Designing a minibinder against an invasion associated locus B family protein

A site built mostly of beta strands presents backbone groups, nonpolar patches and charged side chains close together. A binder must cover the nonpolar surface while compensating any polar group it takes away from water. Here a 64-residue minibinder faces such a site on an invasion associated locus B family protein from unclassified Nitrosomonadales.

Target sequence: MKNLVLAKKLAFAFTMVGIALPQLAVAEAKVGDRFGDWIYECAAIAENKTVCSLSQTIMSKKQNKRIVKFNLGRNEKTKTVDFVTLLPLGIKLPAGASLAVDAGKAYPLTIKTCIQQGCVATYPVDSNFIKTLQSGQKLNISFTGAGSDKPVTIAGSAKGLAEGVKAVGLN

Starting binder: DEEEYPELGDDYYIKMRSKKTIKAMAKKIAKALKKTGNVEDLFDLDEDDEKDVIIIFAFMNNYL

The predicted pose of the binder on its target:
Amino acid sequence: MKNLVLAKKLAFAFTMVGIALPQLAVAEAKVGDRFGDWIYECAAIAENKTVCSLSQTIMSKKQNKRIVKFNLGRNEKTKTVDFVTLLPLGIKLPAGASLAVDAGKAYPLTIKTCIQQGCVATYPVDSNFIKTLQSGQKLNISFTGAGSDKPVTIAGSAKGLAEGVKAVGLN
Amino acid sequence: DEEEYPELGDDYYIKMRSKKTIKAMAKKIAKALKKTGNVEDLFDLDEDDEKDVIIIFAFMNNYL
Repeated sequence: MKNLVLAKKLAFAFTMVGIALPQLAVAEAKVGDRFGDWIYECAAIAENKTVCSLSQTIMSKKQNKRIVKFNLGRNEKTKTVDFVTLLPLGIKLPAGASLAVDAGKAYPLTIKTCIQQGCVATYPVDSNFIKTLQSGQKLNISFTGAGSDKPVTIAGSAKGLAEGVKAVGLN
Repeated sequence: DEEEYPELGDDYYIKMRSKKTIKAMAKKIAKALKKTGNVEDLFDLDEDDEKDVIIIFAFMNNYL
């Protein structure tokens, strides 16, 4: 009389507390990727190393030539973020160049050198500058032609720049 | 993957090269930069876009 089925039920209630760690999906930009009006341009500096920056090339319709090029990316030697602009030749150097985002303050660009391709003007990027770039719509670049008393202002596009900055990790 | 030319008002536009062209440019420029500290090699490139990019990369890598 009477069942001896003592099942050793080791009920492993494995409560697998799966800690759902947020996957940090680092969306890495790829060469030639577009972020609105910006392109991720690259050059391979070693067999397995590519250096890249976000870029925008502004063309004059009348001249069908590049008039301004913006680049935003890392300086590989200094490990800083640089804003580098290529401006036309034939500008008044003492008048300088500046960038204003929308109706914001003018950031003075430093004209570093002028060579056959144009004048290189830069701004050392800080956290405030990069936040301002990410929140704006227009990049107003200003410079003065050698034969003029009045500055030229060209409204570049910040469309997609916030997405590009995040994808590249410049913020 | 096409060339695009977004308008910037009446007088300007943005030149957006295809991804294929950007990749081809990147390889060509990298070859030129490996051979150079020499400004004369920079001017052997055929395209103004390539020359513009190489100047910016030279600056961003402290070669200028």

All structures and binding outcomes here come from computed models of the complex, not from measurement. Each trial alters the template, meaning the best design so far. Substitutions come in threes, so explanations for any single one are inferences. Residues belong to the binder unless introduced as the target's.

Trial 1 puts arginine in place of Ser18, asparagine in place of Phe59 and aspartate in place of Asn62. Phe59, in the third helix, lies against target Lys112, Val120 and Thr122, and Asn62 hydrogen-bonds to target Asn75. The variant ranks far worse. These contacts vanish, and Asn59 only grazes target Val84, probably being too small and polar to replace the ring.

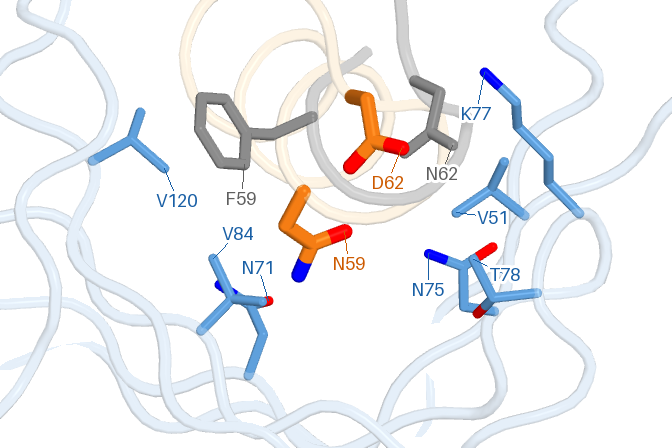
Asn59 and Asp62 near target Asn75, Lys77, Val84 and Val120, with old side chains gray, new ones orange and target residues blue. Dashes in these pictures mark polar contacts in a single prediction; a bond that most other predictions lack is treated as absent in the text.

Trial 2 has alanine in place of Glu4, serine in place of Asp10 and arginine in place of Ile22. Glu4 pairs with target Arg34, the Asp10 backbone bonds to target Lys61, and Ile22, in the first helix, covers target Gly32, Ile39 and Glu41. The design scores far below the template. It cannot be placed reliably on the target, so no new contacts explain why.

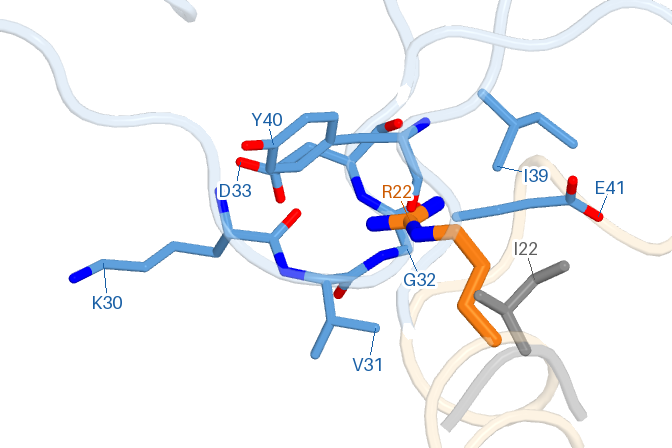
Arg22, overlaid on the template's pose, near target Gly32, Ile39 and Glu41.

Trial 3 brings glutamine in place of Glu4, tyrosine in place of Met16 and arginine in place of Met25. Met16 sits in a loop against target Arg34, Asp37 and Ile39, while Met25 has no lasting contact. The result ranks worse. Arg25 gains a salt bridge to target Glu41, but Gln4 loses one and Tyr16 leaves target Asp37, which may outweigh the gain.

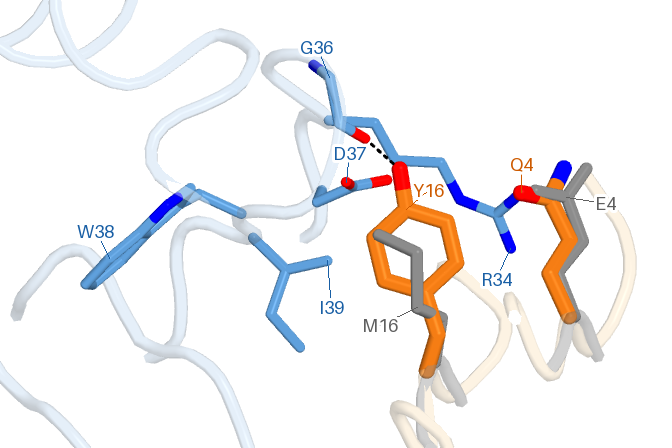
Tyr16 and Gln4 with target Arg34, Asp37 and Ile39.

Trial 4 uses tyrosine in place of Ile14, serine in place of Ala30 and tyrosine in place of Phe43. Only Ile14, on the binder's strand, makes substantial contact, meeting target Asp37 and Gln56. This scores below the template. All three new residues touch more of the target, yet Glu2, Glu4 and Arg17 lose contacts with target Arg34, possibly the greater cost.

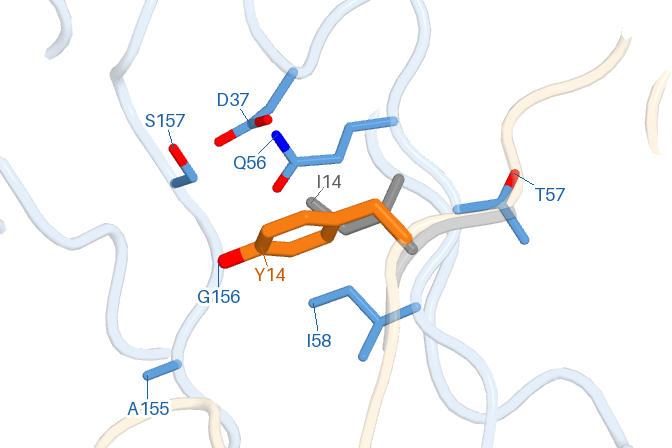
Tyr14 with target Asp37, Gln56, Ile58 and Ser157.

Trial 5 places leucine in place of Glu3, arginine in place of Lys19 and glutamine in place of Asn62. Lys19 forms a salt bridge with target Asp33. The variant ranks worse. Arg19 keeps the bridge and adds a bond to the backbone of target Val31, so the likelier costs are Gln62 missing target Asn75 and a looser hold on target Arg34.

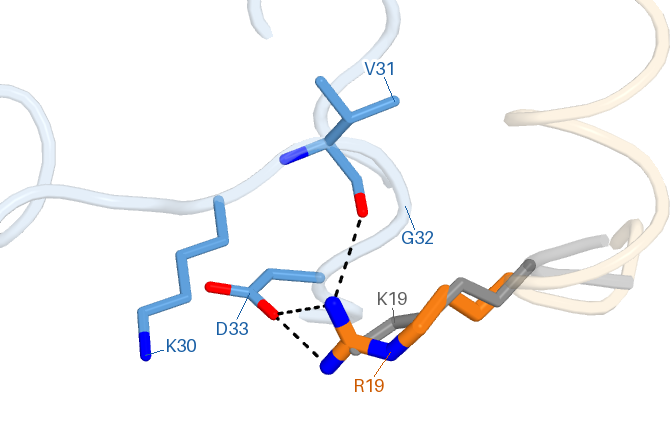
Arg19 with target Val31, Gly32 and Asp33.

Trial 6 has phenylalanine in place of Tyr13, serine in place of Asp48 and glutamate in place of Asp52. Tyr13 pairs its backbone with target Met59 and hydrogen-bonds to target Asn64, while Asp52 bridges to target Arg66. The design ranks about level, and the template stays. Backbone pairing and salt bridge both survive, suggesting that the lost hydroxyl at 13 matters little.

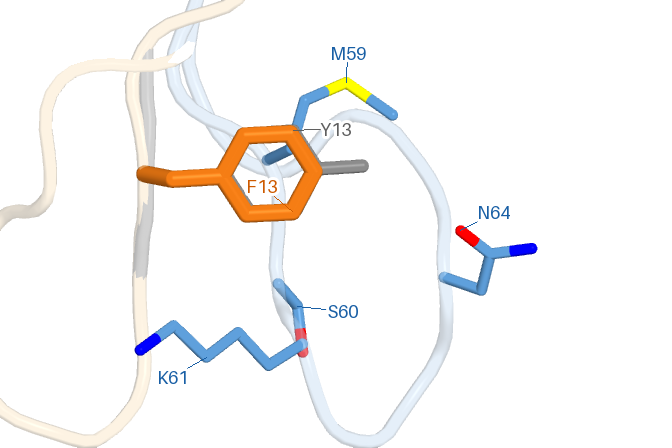
Phe13 with target Met59, Lys61 and Asn64.

Trial 7 introduces leucine in place of Arg17, serine in place of Ala26 and valine in place of Ile55. The Arg17 backbone bonds to target Arg34, Ala26 brushes target Cys42, and Ile55 meets target Ile115 and Gln117. This ranks better and becomes the template. Leu17 and Val55 preserve their contacts, while Ser26 hydrogen-bonds to the backbone of target Cys42. That bond may help, as may removing a positive charge near target Arg34.

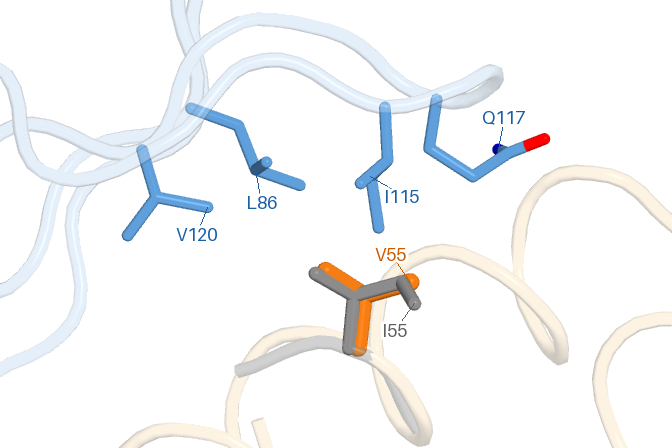
Val55 with target Leu86, Ile115 and Gln117.

Trial 8 puts arginine in place of Met16, phenylalanine in place of Ile56 and tyrosine in place of Met60. In the third helix, Ile56 touches target Lys69, Asn71 and Leu86, and Met60 covers target Gly73, Asp82 and Val84. The variant scores far below the template. Arg16 bridges to target Asp37 but brings its charge close to target Arg34, and both new rings reach target Val120. Repulsion and excess bulk are plausible causes.

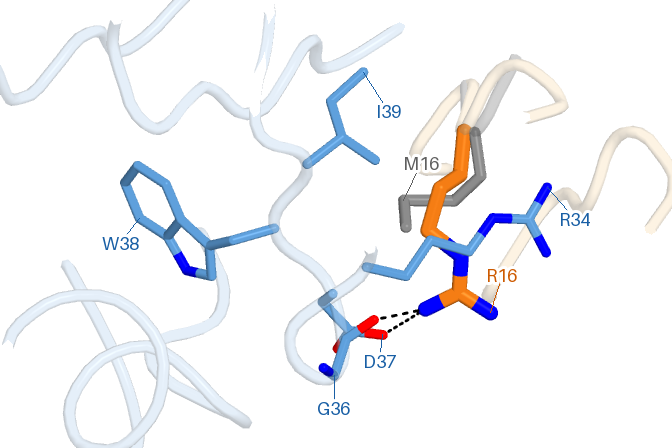
Arg16 with target Arg34, Gly36 and Asp37.

Trial 9 has asparagine in place of Lys51, leucine in place of Val53 and phenylalanine in place of Asn62. Lys51 meets target Gln117, Val53 skims target Glu41 and Ala43, and Asn62 rests against target Lys77. It ranks worse. Leu53 fits closer and Phe62 moves to target Ile45, but Met16 and Asp52 lose hydrogen bonds, which the added nonpolar contact apparently does not repay.

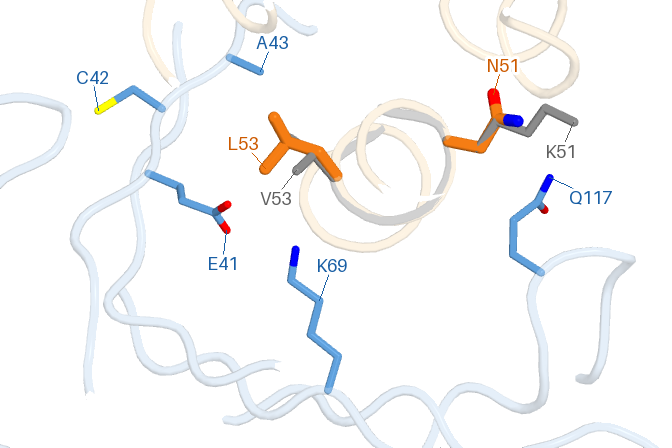
Leu53 and Asn51 with target Glu41, Ala43 and Gln117.

Trial 10 brings glycine in place of Leu8, leucine in place of Ile14 and aspartate in place of Met16. Leu8 leans on target Ile58, and Met16 on target Arg34, Asp37 and Ile39. The design scores below the template. Leu14 keeps the old partners and Asp16 pairs with target Arg34, but Glu4 loses its own bridge there. Giving up nonpolar contact at 8 and 16 probably hurts.

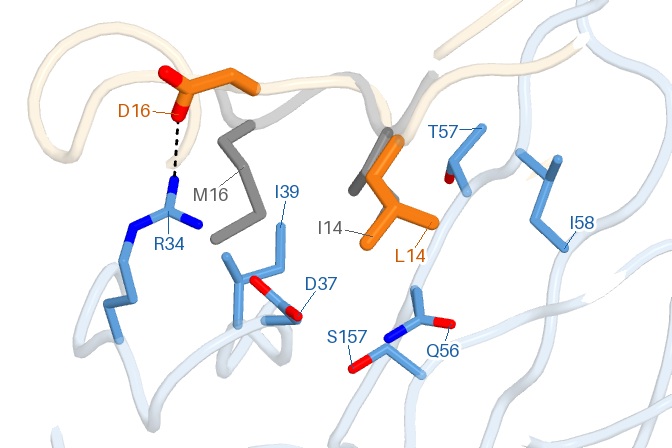
Leu14 and Asp16 with target Arg34, Asp37 and Gln56.

Trial 11 uses glycine in place of Ser26, tyrosine in place of Phe57 and leucine in place of Phe59. Phe57 spans two target stretches, Glu41 to Ala43 and Val51 to Ser53. The result ranks worse. Tyr57 touches only target Ile45 and Val51, Leu59 retains only target Val120, and Gly26 lacks the serine's hydrogen bond. Any of these losses could contribute.

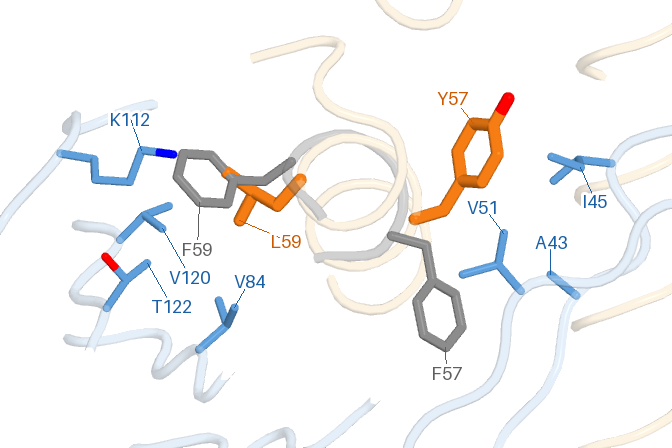
Tyr57 and Leu59 with target Ile45, Val51 and Val120.

Trial 12 combines arginine in place of Met16, threonine in place of Ile22 and phenylalanine in place of Ile56. Met16 and Ile22 both cover target Ile39, and Ile56 meets target Leu86. This ranks far worse. Those contacts disappear, Arg16 again approaches target Arg34, and Glu4 loses its bridge. The resemblance to trial 8 casts suspicion on Arg16 and Phe56 without separating them.

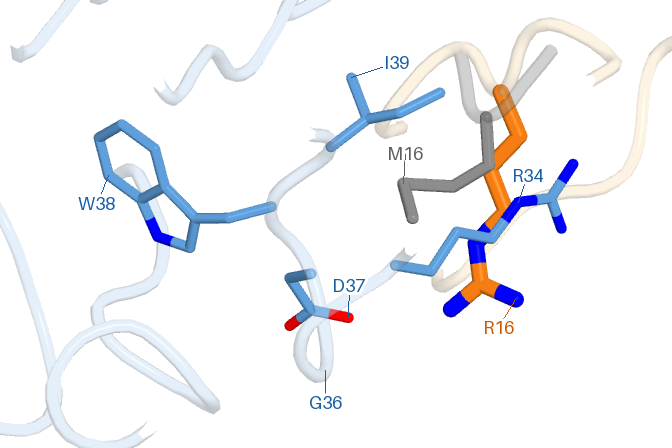
Arg16 with target Arg34, Asp37 and Ile39.

Trial 13 has arginine in place of Glu7, leucine in place of Lys15 and tyrosine in place of Asn62. Glu7 forms a salt bridge with target Lys61, and Lys15 pairs its backbone with target Thr57. The variant scores far below the template. Leu15 preserves the pairing, but Tyr62 finds no stable partner and the Glu4 bridge breaks. Arg7 sits near target Lys61, probably turning attraction into repulsion.

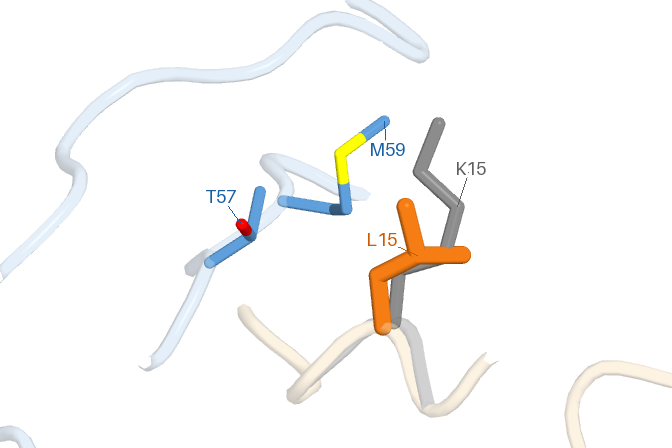
Leu15 with target Thr57 and Met59.

Trial 14 puts phenylalanine in place of Leu33, leucine in place of Phe43 and leucine in place of Met60. Leu33 lies along target Ala44, Ile45 and Ala46, Phe43 has no regular partner, and the Met60 backbone bonds to target Asn75. The design scores above the template and replaces it. Phe33 keeps target Ile45 and Ala46, which Phe57 and Tyr63 respectively now touch too. Leu60 rests on target Asn75 and pairs its backbone with target Glu76. A closer fit to these two loops may explain the gain.

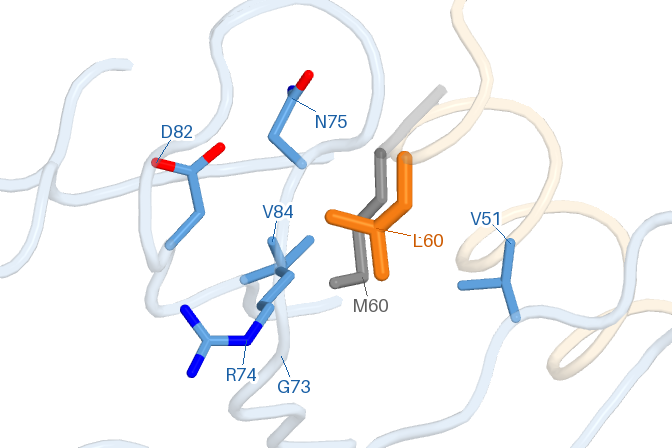
Leu60 with target Gly73, Asn75 and Val84.

Trial 15 introduces histidine in place of Ile22, leucine in place of Ala30 and methionine in place of Phe57. Ile22 covers target Ile39, Ala30 grazes target Ala44, and Phe57 occupies the patch around target Cys42 and Val51. It ranks far worse. His22 keeps the old neighbors, but the binder shifts, Met57 lands on target Lys69, Asn71, Val84 and Leu86, and Asp52 loses its salt bridge. The phenyl ring may be what positions the third helix.

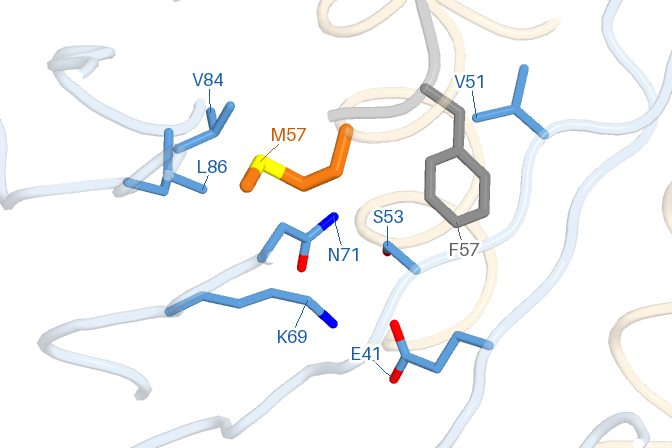
Met57 with target Val51, Lys69, Asn71 and Leu86.

Trial 16 has phenylalanine in place of Tyr12, phenylalanine in place of Leu17 and glycine in place of Asn62. Tyr12 nestles among target Ile58, Ser60, Ile67 and Ile154, and the Leu17 backbone bonds to target Arg34. This scores below the template. Phe12 retains its neighbors, so the cost may lie in backbone bonds lost at 2, 10 and 17, or in Gly62 scarcely reaching target Lys77.

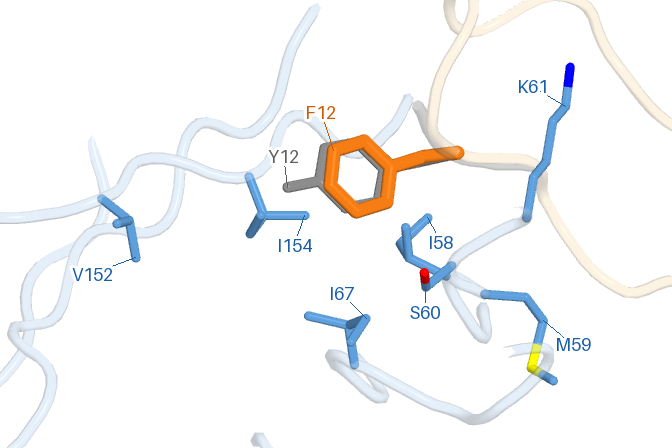
Phe12 with target Ile58, Ser60, Ile67 and Ile154.

Trial 17 uses methionine in place of Leu8, glutamine in place of Ala30 and valine in place of Tyr63. Leu8 touches target Ile58, and Tyr63 covers target Ile45 and Ala46. The variant ranks worse. Gln30 meets target Ala44, but Met8 moves to target Ala155 and Ser157, and Val63 makes no lasting contact. Reduced cover of the two target isoleucines is a likely cause.

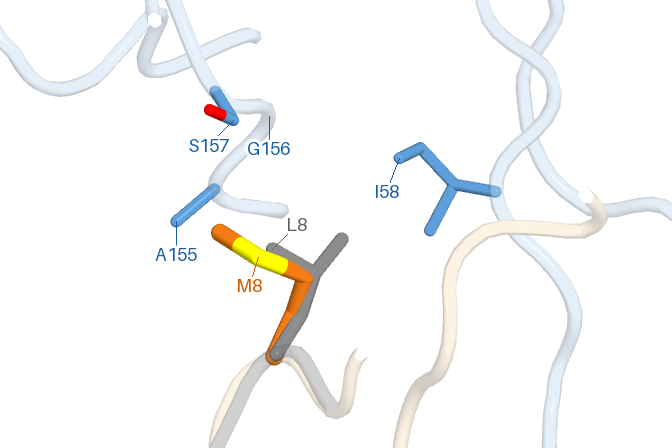
Met8 with target Ile58, Ala155 and Ser157.

Trial 18 brings asparagine in place of Tyr12, tyrosine in place of Ile22 and asparagine in place of Lys51. The old residues touch, respectively, the target's isoleucine cluster, the patch around target Ile39, and target Gln117. The design scores below the template. Tyr22 and Asn51 keep those partners, whereas Asn12 reaches only target Ile58, suggesting that a small amide serves this nonpolar cluster poorly.

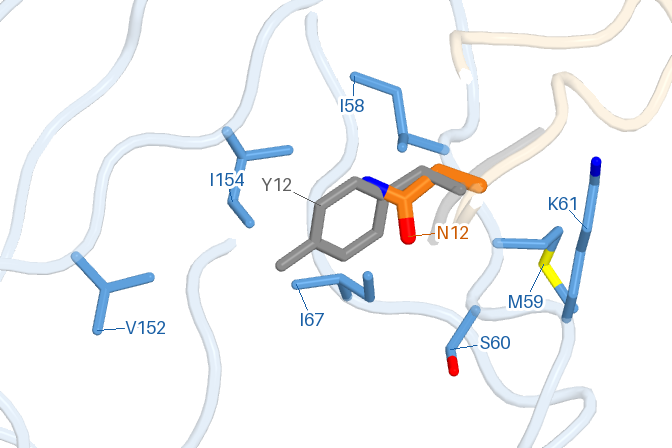
Asn12 with target Ile58, Ile67 and Ile154.

Trial 19 puts tyrosine in place of Glu3, lysine in place of Tyr12 and phenylalanine in place of Tyr13. Glu3 only brushes target Arg34, while the tyrosines lie along target Ile58 to Lys61. The result ranks far worse, and no dependable binding arrangement emerges. Since Phe13 is tolerated in trial 6, a charge among the target's isoleucines is a reasonable suspect, though no contacts confirm it.

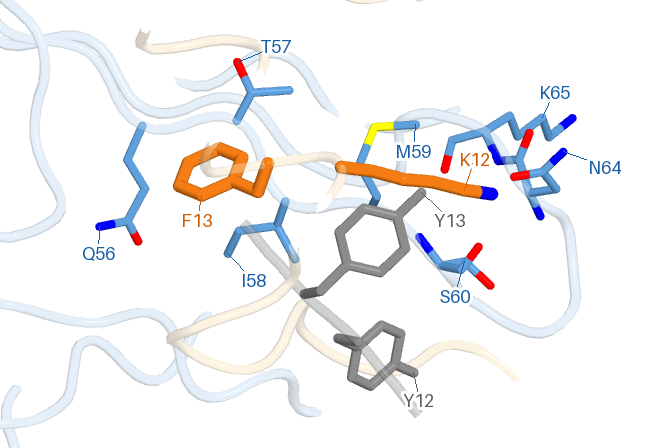
Phe13 and Lys12, overlaid on the template's pose, near target Ile58, Met59 and Ser60.

The best design overall comes from trial 14. It carries Leu17, Ser26 and Val55 from trial 7, plus Phe33, Leu43 and Leu60, and ranks better than the start, with a confidently predicted interface.

Final binder: DEEEYPELGDDYYIKMLSKKTIKAMSKKIAKAFKKTGNVEDLLDLDEDDEKDVIVIFAFLNNYL

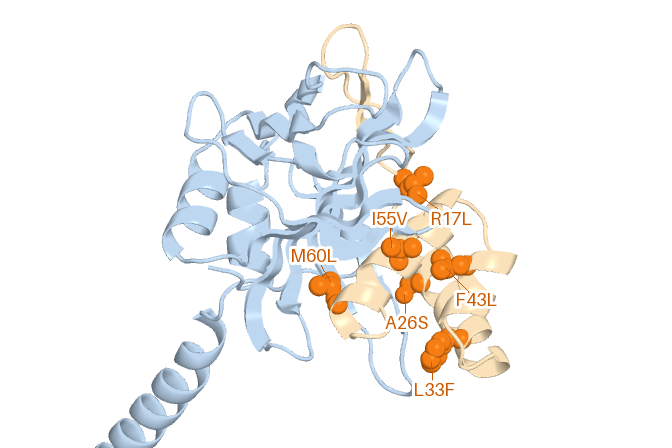
The final complex, target pale blue and binder pale orange, with side chains that differ from the start as orange spheres.

The predictions favor a binder whose backbone at 11, 13 and 15 pairs with target Lys61, Met59 and Thr57, with an aromatic ring at 12 on the isoleucine cluster and either tyrosine or phenylalanine at 13. They favor nonpolar side chains over target Ile58 and Ile39, supplied by Leu8, Met16 and Ile22. In the third helix, phenyl rings at 57 and 59 carry broad contacts, beside aliphatic residues at 55, 56 and 60. Around these, the preferred design has acids at 4, 7 and 52 facing target Arg34, Lys61 and Arg66, a base at 19 facing target Asp33, a small hydroxyl at 26, and rings at 33 and 63 over target Ile45 and Ala46.

Although no substitution is tested alone, the predictions disfavor designs with positive charge at 7, 12, 16 or 22, bulky rings at 56, or a replacement for either phenylalanine at 57 and 59. They also suggest caution with any new contact that comes at the expense of existing ones, especially those around target Arg34.